The target is a nitroreductase domain-containing protein from Veillonellaceae.

Target sequence: MLEAIYKRRSIRHFLQKPIPQEDLNQILEAGMWAPSEKNAQPWKFIVIRGAERKAMVKCLKEGIMKNRKGEENAIFGKKYEKFIPSAIYTARVLEQAPVIVFVMNTKGLNYREDHPKDEYLMELADIQSISAAIQNMCLEATNRNIGSLWTCNVFFAYDELKEWLHEDGEMAAAIAFGYTDKEVRPLPRKPMDQVVEYRGDYPDEWKDMLK

Starting minibinder: SLEDFLRELEDEIRASRDDPDGIFRIFLELLDRLLSRDDVTDDAIDRLLDEFDESPPDGVIYGEDDPFTF

Predicted structure:
């Protein structure tokens, strides 16, 4: 297995140092090399650095607090009140990280509208394409000893951040990148026999080829 | 007072520093209690966040206590 697959961790403590442009370019390029449905490449990467991070975090905090208060048009409202503390902590992490990359779905459906079933299924394919791009970026960062955090906590400020970004596409995720000096333990994995089921086997002729 | 309450929460984080399996869950519970106060301020929130950021041991478990993070 590629070493980065085992090594990748969700990093929440970032050193206050820049990522060199060459390394950032390679991380972004890794995302661009992801497979996508019909090769549509339905992503746009918006890189936030410097003072823009503070403006972004202010916007995020405003949206989070609207959800906690249950304000009209809050996307999650009080039903998800118990998730608000982690969203607030994520806002702190995103402010600390030297680089934030918003990942837009350029083919995304407006979530405030109803859409036909076939469009939702096509959007699932686009989301899988975007997830491949995000994971490629995280693995390339890991290979360069750069930490990452892949988060959708930005959805607590979905409308606020989308307006702030001033983009036509739909927001799929935010990724923080930066160096860390904290060791992070891997989360446990379910046993293979719990998540893998075989149905059938190779013909005997094919099995003889493995000898 | 908010100050006295916040100092109690900060002390609970410090007391949890040797529990990498539980400290994040505890921190989120404490933050939720702080956010539930009518007199909570941005400065109080930042202080509790600072206390956690300065204190976490290596190997903290974030697990299912951090929804929407992959």
């Amino acid at each position: 297995m590629l070493e980065a697959i085992y090594k990748r961790r969700s990093i929440r403590h970032f050193l206050q140092k820049p990522i060199p442009q060459e390394d950032l370019n390679q991380i972004l390029e890794a995302g661009m090399w992801a497979p996508s449905e019909k090769n549509a490449q339905p992503w746009k990467f918006i890189v936030i650095r410097g003072a823009e991070r503070k403006a972004m975090v202010k916007c995020l905090k405003e949206g989070i607090m609207k959800n906690r208060k249950g304000e009209e048009n809050a996307i999650f409202g009080k039903k998800y009140e118990k998730f608000i503390p982690s969203a607030i902590y994520t806002a702190r992490v995103l402010e600390q990280a030297p680089v934030i990359v918003f990942v837009m779905n350029t083919k995304g459906l407006n979530y405030r509208e109803d859409h036909p079933k076939d469009e939702y299924l096509m959007e699932l394919a686009d989301i899988q394409s975007i997830s491949a791009a995000i994971q490629n970026m995280c693995l390339e960062a890991t290979n360069r000893n750069i930490g990452s955090l892949w988060t959708c906590n930005v959805f607590f400020a979905y409308d606020e951040l989308k307006e702030w970004l001033h983009e036509d596409g739909e927001m799929a995720a935010a990724i923080a990148f930066g160096y860390t000096d904290k060791e992070v333990r891997p989360l446990p994995r379910k046993p293979m026999d719990q998540v893998v089921e075989y149905r059938g086997d190779y013909p005997d002729e094919w099995k003889d080829m493995l000898k | 007072s908010l100050e006295d309450f916040l100092r109690e929460l900060e002390d609970e984080i410090r007391a949890s520093r040797d529990d990498p399996d539980g400290i994040f869950r505890i921190f989120l519970e404490l933050l939720d209690r702080l956010l539930s106060r009518d007199d909570v301020t941005d400065d109080a929130i930042d202080r509790l966040l600072d206390e956690f950021d300065e204190s976490p041991p290596d190997g903290v478990i974030y697990g299912e206590d951090d929804p929407f993070t992959f």

All structures and changes in binding described here are computed predictions, and none has been checked by measurement.

What happens when the starting binder receives D32P/F52W?

Prediction: The design ranks far lower, so the starting sequence remains the baseline. In the binder's second helix, D32 forms a salt bridge with target R68, and in its third, F52 rests against target Y89. The new design cannot be placed reliably on the target. Proline's tendency to disrupt helices is a plausible cause, though the replacements are not separated.

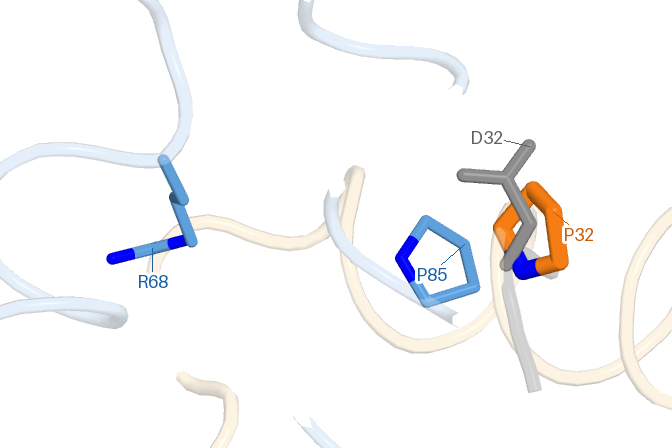
D32P beside target R68 and P85, with the old side chain gray, the new one orange and target residues blue. Each close-up shows one of several predicted models, with close polar atoms joined by dashes; the text counts only contacts that most of the models share.

What does D4A/S55T do?

Prediction: Predicted binding is essentially unchanged, and the baseline stands. Binder positions 4 and 55, in the first and third helices, make no lasting contact with the target before or after, which probably explains their tolerance.

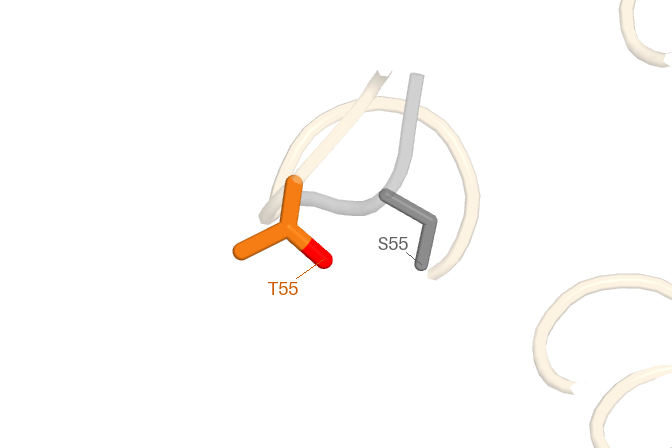
S55T, with no target residue near enough to draw.

How does I45V/F70E fare?

Prediction: The modelled interaction gets weaker, and the pair is dropped. Position 45, in the binder's third helix, only grazes target I88 either way. The binder's terminal F70 lies against target W150 and C152, with backbone hydrogen bonds to S10 and W150. Glutamate trades all this for a salt bridge with target R12, and the pose shifts. The charge seems a poor substitute for nonpolar packing.

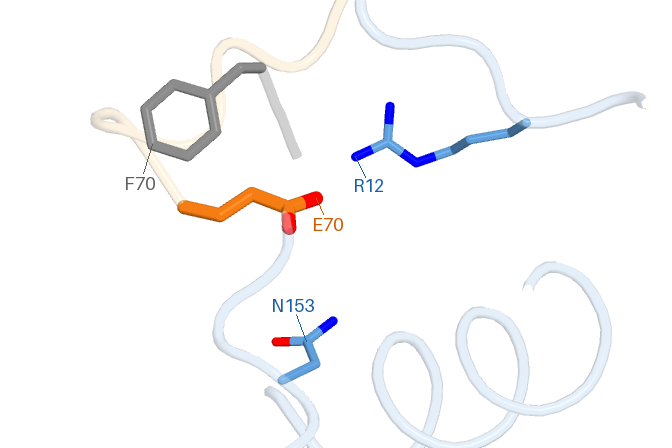
F70E near target R12 and N153, with the old binder laid onto the new pose.

And F70L on its own?

Prediction: It ranks about level with the baseline and is not adopted. Leucine loses contact with target C152 but keeps the packing against W150 and the backbone hydrogen bonds. An aromatic ring therefore appears optional here.

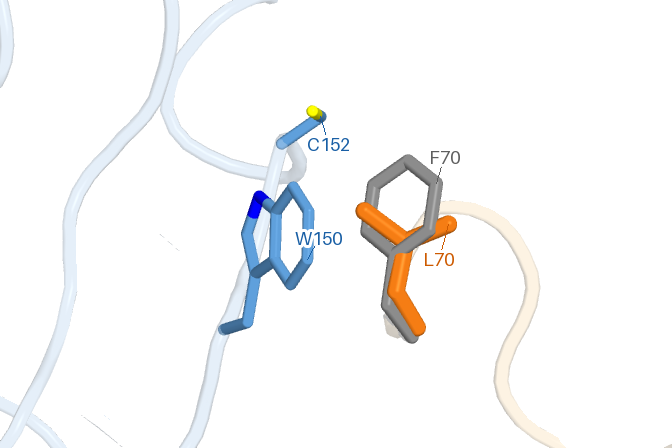
F70L beside target W150 and C152.

What comes of F52W/F68W?

Prediction: The calculation shows no clear preference, so the baseline is kept. Binder W52 adds a hydrogen bond to target Y89. In the binder's tail loop, W68 retains the phenylalanine's contacts with target F76, C152, N153 and F156, reaches F155, and gains a backbone hydrogen bond to T151. Elsewhere, binder D32 loses its salt bridge. Both sites seem to accept a larger ring, which points toward proline as the earlier problem in D32P/F52W.

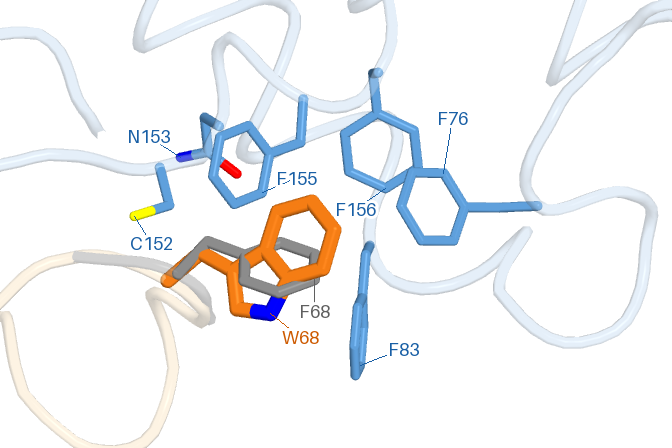
F68W among target F76, F83, C152, N153, F155 and F156.

Where does D21N/L49V land?

Prediction: The modelled interaction is about as strong as before, and neither replacement is retained. Neutralizing D21, in a binder loop, removes its salt bridge with target R185. In the third helix, valine keeps leucine's contacts with target Y89 and R92, while nearby binder D53 gains a hydrogen bond to Y89. The R185 bridge may be dispensable, or its loss may be offset.

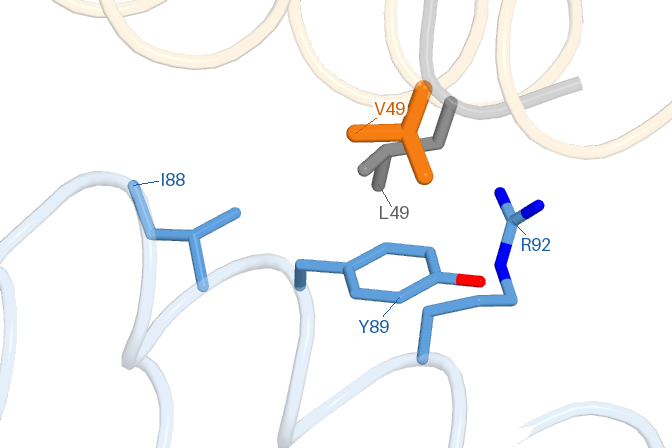
L49V beside target I88, Y89 and R92.

What is the effect of F52Y/F68N?

Prediction: The pair is computed to be unfavorable and is set aside. Binder Y52 still leans on target Y89. N68 keeps the backbone hydrogen bond to target C152 but no longer reaches F76 or F156, and binder D66 loses its salt bridge with target R12. A small polar side chain probably fills this aromatic pocket poorly.

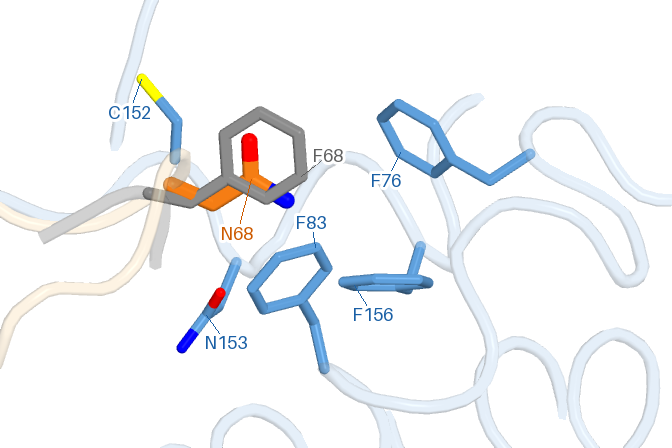
F68N among target F76, F83, C152, N153 and F156.

How does L49V/D65Y compare?

Prediction: Predicted binding is improved, and this design becomes the baseline. Binder V49 touches target R92 but no longer Y89, which gains a hydrogen bond from binder D53. Binder D46 switches its salt bridge from target R92 to K61. Position 65, in the tail loop, only brushes target S86 as either residue. The contacts do not clearly explain the gain, and neither replacement is tested alone.

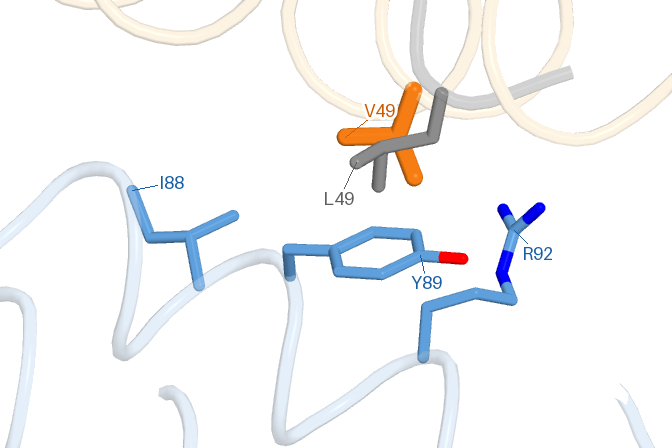
L49V near target I88, Y89 and R92.

What follows from D50E/F52L?

Prediction: This design is disfavored by the calculation and discarded. In the binder's third helix, D50 forms a salt bridge with target R92 that the longer glutamate fails to keep. L52 still meets target Y89, but without an aromatic face. Either change could account for the decline.

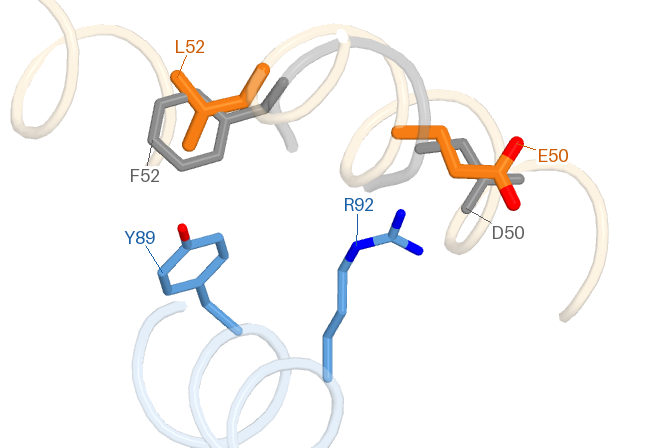
D50E/F52L beside target Y89 and R92.

What about V49A/F70Y?

Prediction: Predicted binding is reduced, leaving the baseline in place. Binder A49 still touches target R92, though with less nonpolar surface to offer. Y70 stays against target W150 and C152 but loses the backbone hydrogen bond to S10. Binder P56 and D58 also lose hydrogen bonds to the target's K182–E183 loop, so the cost may be spread out.

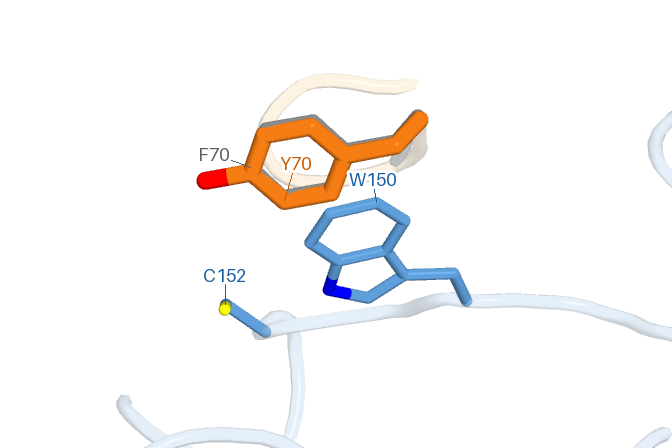
F70Y beside target W150 and C152.

How does the binder respond to V49W/Y62Q?

Prediction: The modelled interaction gets much weaker, and both replacements are dropped. Binder W49 extends beyond target R92 to Y89 and V93, but the pose shifts and binder D53 loses its hold on Y89 and R92. In the tail loop, glutamine gives up the contact Y62 makes with target R12. The bulky tryptophan may be displacing its neighbors.

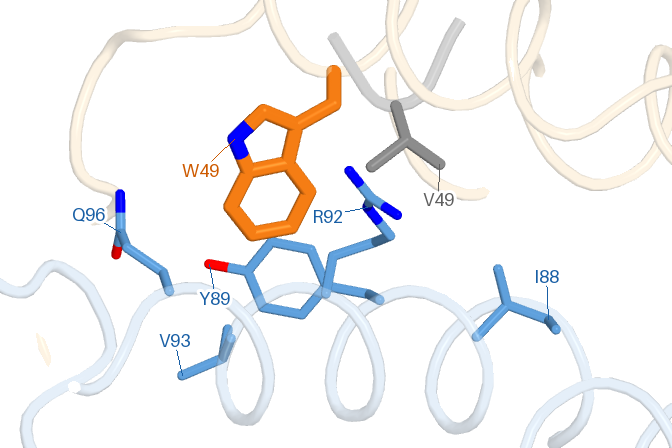
V49W among target I88, Y89, R92, V93 and Q96.

What happens with V49W/G59S?

Prediction: The design ranks far below the baseline and is not kept. Binder W49 again reaches target Y89, R92 and V93. In the tail loop, G59 makes backbone hydrogen bonds with target E183 and R185, whereas serine merely rests against R185, perhaps because the bonds need glycine's flexibility. Tryptophan is common to both of these large declines, but each partner replacement also removes contacts.

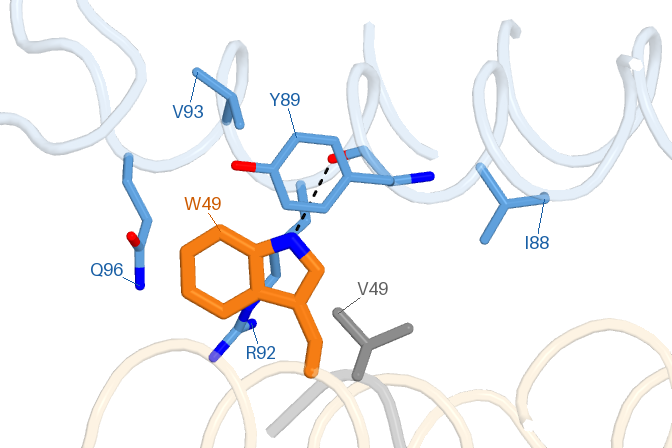
V49W, from the design with G59S, near target I88, Y89, R92, V93 and Q96.

What does L35F/D50E bring?

Prediction: The calculation disfavors it, so the baseline holds. In the binder's second helix, F35 keeps leucine's contacts with target R68 and I88 and adds I84 and P85. E50 once more fails to form the salt bridge with target R92. That repeated loss suggests aspartate's shorter reach suits the site, although the added bulk at 35 could also contribute.

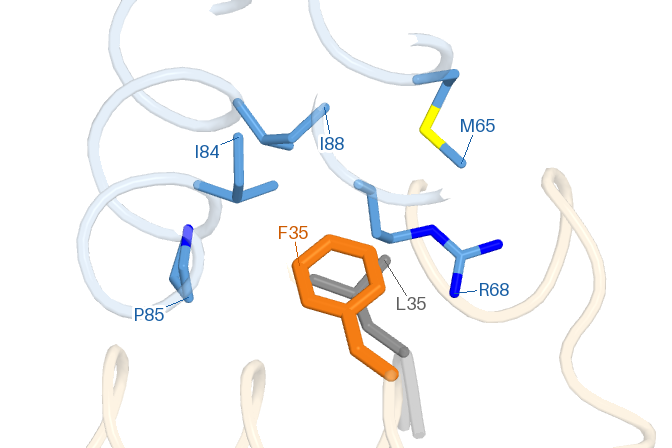
L35F among target M65, R68, I84, P85 and I88.

How does F24M perform alone?

Prediction: The replacement is computed to be unfavorable and is left behind. Both side chains, in the binder's second helix, touch target Y89, so the contacts alone do not explain it. A rigid ring may fit the tyrosine, or support the binder's own core, better than flexible methionine.

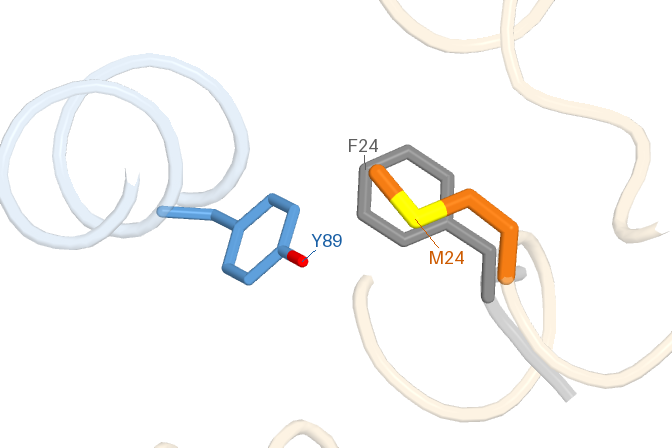
F24M beside target Y89.

Where does F52L/F68Q rank?

Prediction: It ranks much lower and is discarded. Binder L52 now scarcely meets target Y89. Q68 retains target C152 and F156 but loses F76 and N153. The pose shifts, and binder D53 lets go of Y89. Together with F68N and F68W, this suggests that position 68 prefers a large aromatic, though the simultaneous loss of the ring at 52 may matter too.

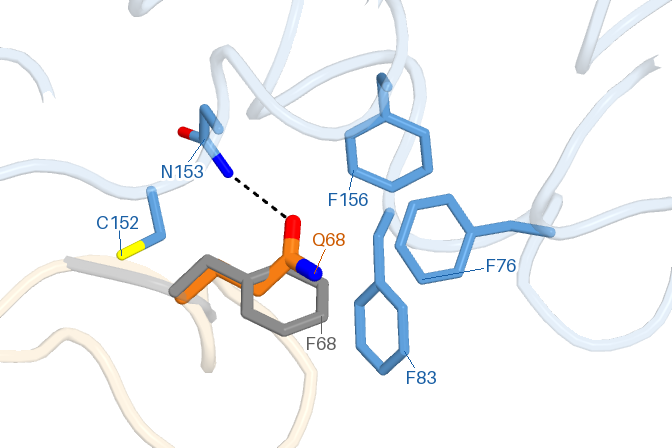
F68Q among target F76, F83, C152, N153 and F156.

What results from L31A/Y62E?

Prediction: Predicted binding is reduced, and the baseline is unaltered. L31, in the binder's second helix, spans target P85 and I88, while alanine reaches only P85. E62 loses the tyrosine's contact with target R12 and forms no salt bridge in its place. Opposite charges do not guarantee a pairing, and either loss of packing could be responsible.

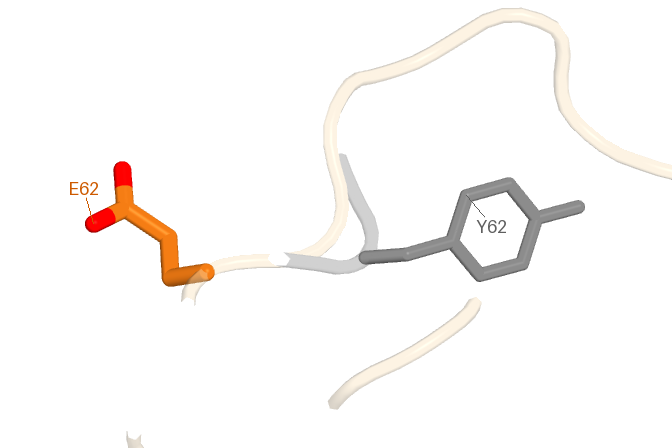
Y62E, with the old binder laid onto the new pose and no target residue near enough to draw.

What does D42E/T69S do?

Prediction: The pair is favored by the calculation and joins the baseline. In the binder's third helix, D42 has no lasting target contact, and E42 only skims target K61. In the tail, S69 keeps threonine's hydrogen bonds to target T151 and N153, while its packing moves from L149 to T151. Binder F68 gains target F83, and binder D66 settles against target S86. Removing a methyl may let the tail seat better, but that effect is not isolated.

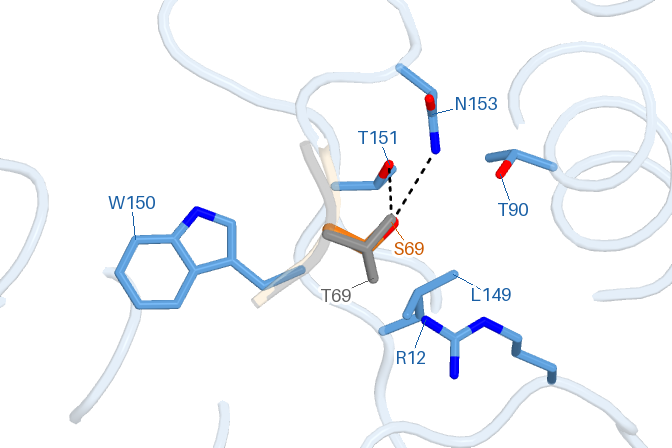
T69S near target R12, L149, W150, T151 and N153.

How does P56K fare?

Prediction: The modelled interaction gets stronger, and the replacement is carried forward. P56, just past the binder's third helix, touches target H13 and makes a backbone hydrogen bond to K182. Lysine preserves both and adds hydrogen bonds to target H13, Y89 and the backbone of R12. Its long, amine-tipped side chain likely helps by reaching partners that proline cannot bond with.

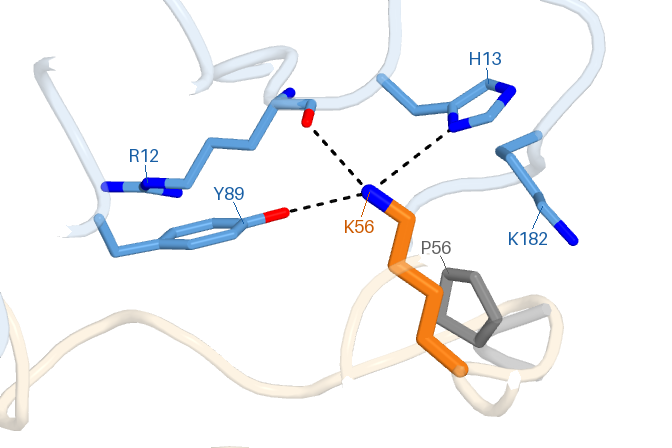
P56K among target R12, H13, Y89 and K182.

The best design overall carries D42E/L49V/P56K/D65Y/T69S and is predicted to bind far better than the start.

Final sequence: SLEDFLRELEDEIRASRDDPDGIFRIFLELLDRLLSRDDVTEDAIDRLVDEFDESKPDGVIYGEYDPFSF

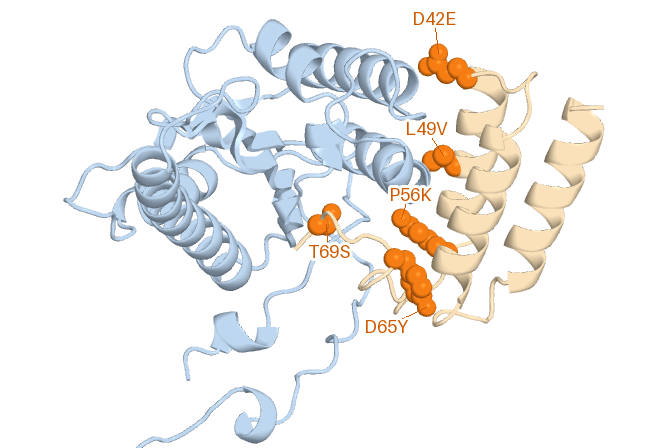
The whole final complex, with the target pale blue, the binder pale orange and side chains that differ from the start as orange spheres.

What, then, does this target want? Against its helical surface at P85, I88 and Y89, the predictions favor nonpolar binder side chains: aromatics at 24, 27 and 52, leucines at 28, 31 and 35, and a medium-sized residue at 49. Aspartates at binder 50 and 53 pair with target R92.

Along the binder's tail, they favor lysine at 56 for hydrogen bonding, glycine at 59 for backbone bonds to target E183 and R185, and tyrosine at 62 against target R12. Binder 68 suits a large aromatic for the pocket around target F76 and F156, 69 a small hydroxyl residue for target T151 and N153, and 70 phenylalanine or leucine against target W150.

The calculations disfavor methionine at binder 24. Less certainly, because these come in pairs, they argue against proline at 32, tryptophan at 49, glutamate at 50, leucine at 52, serine at 59, and replacing the rings at 62, 68 or 70 with amide or acidic side chains.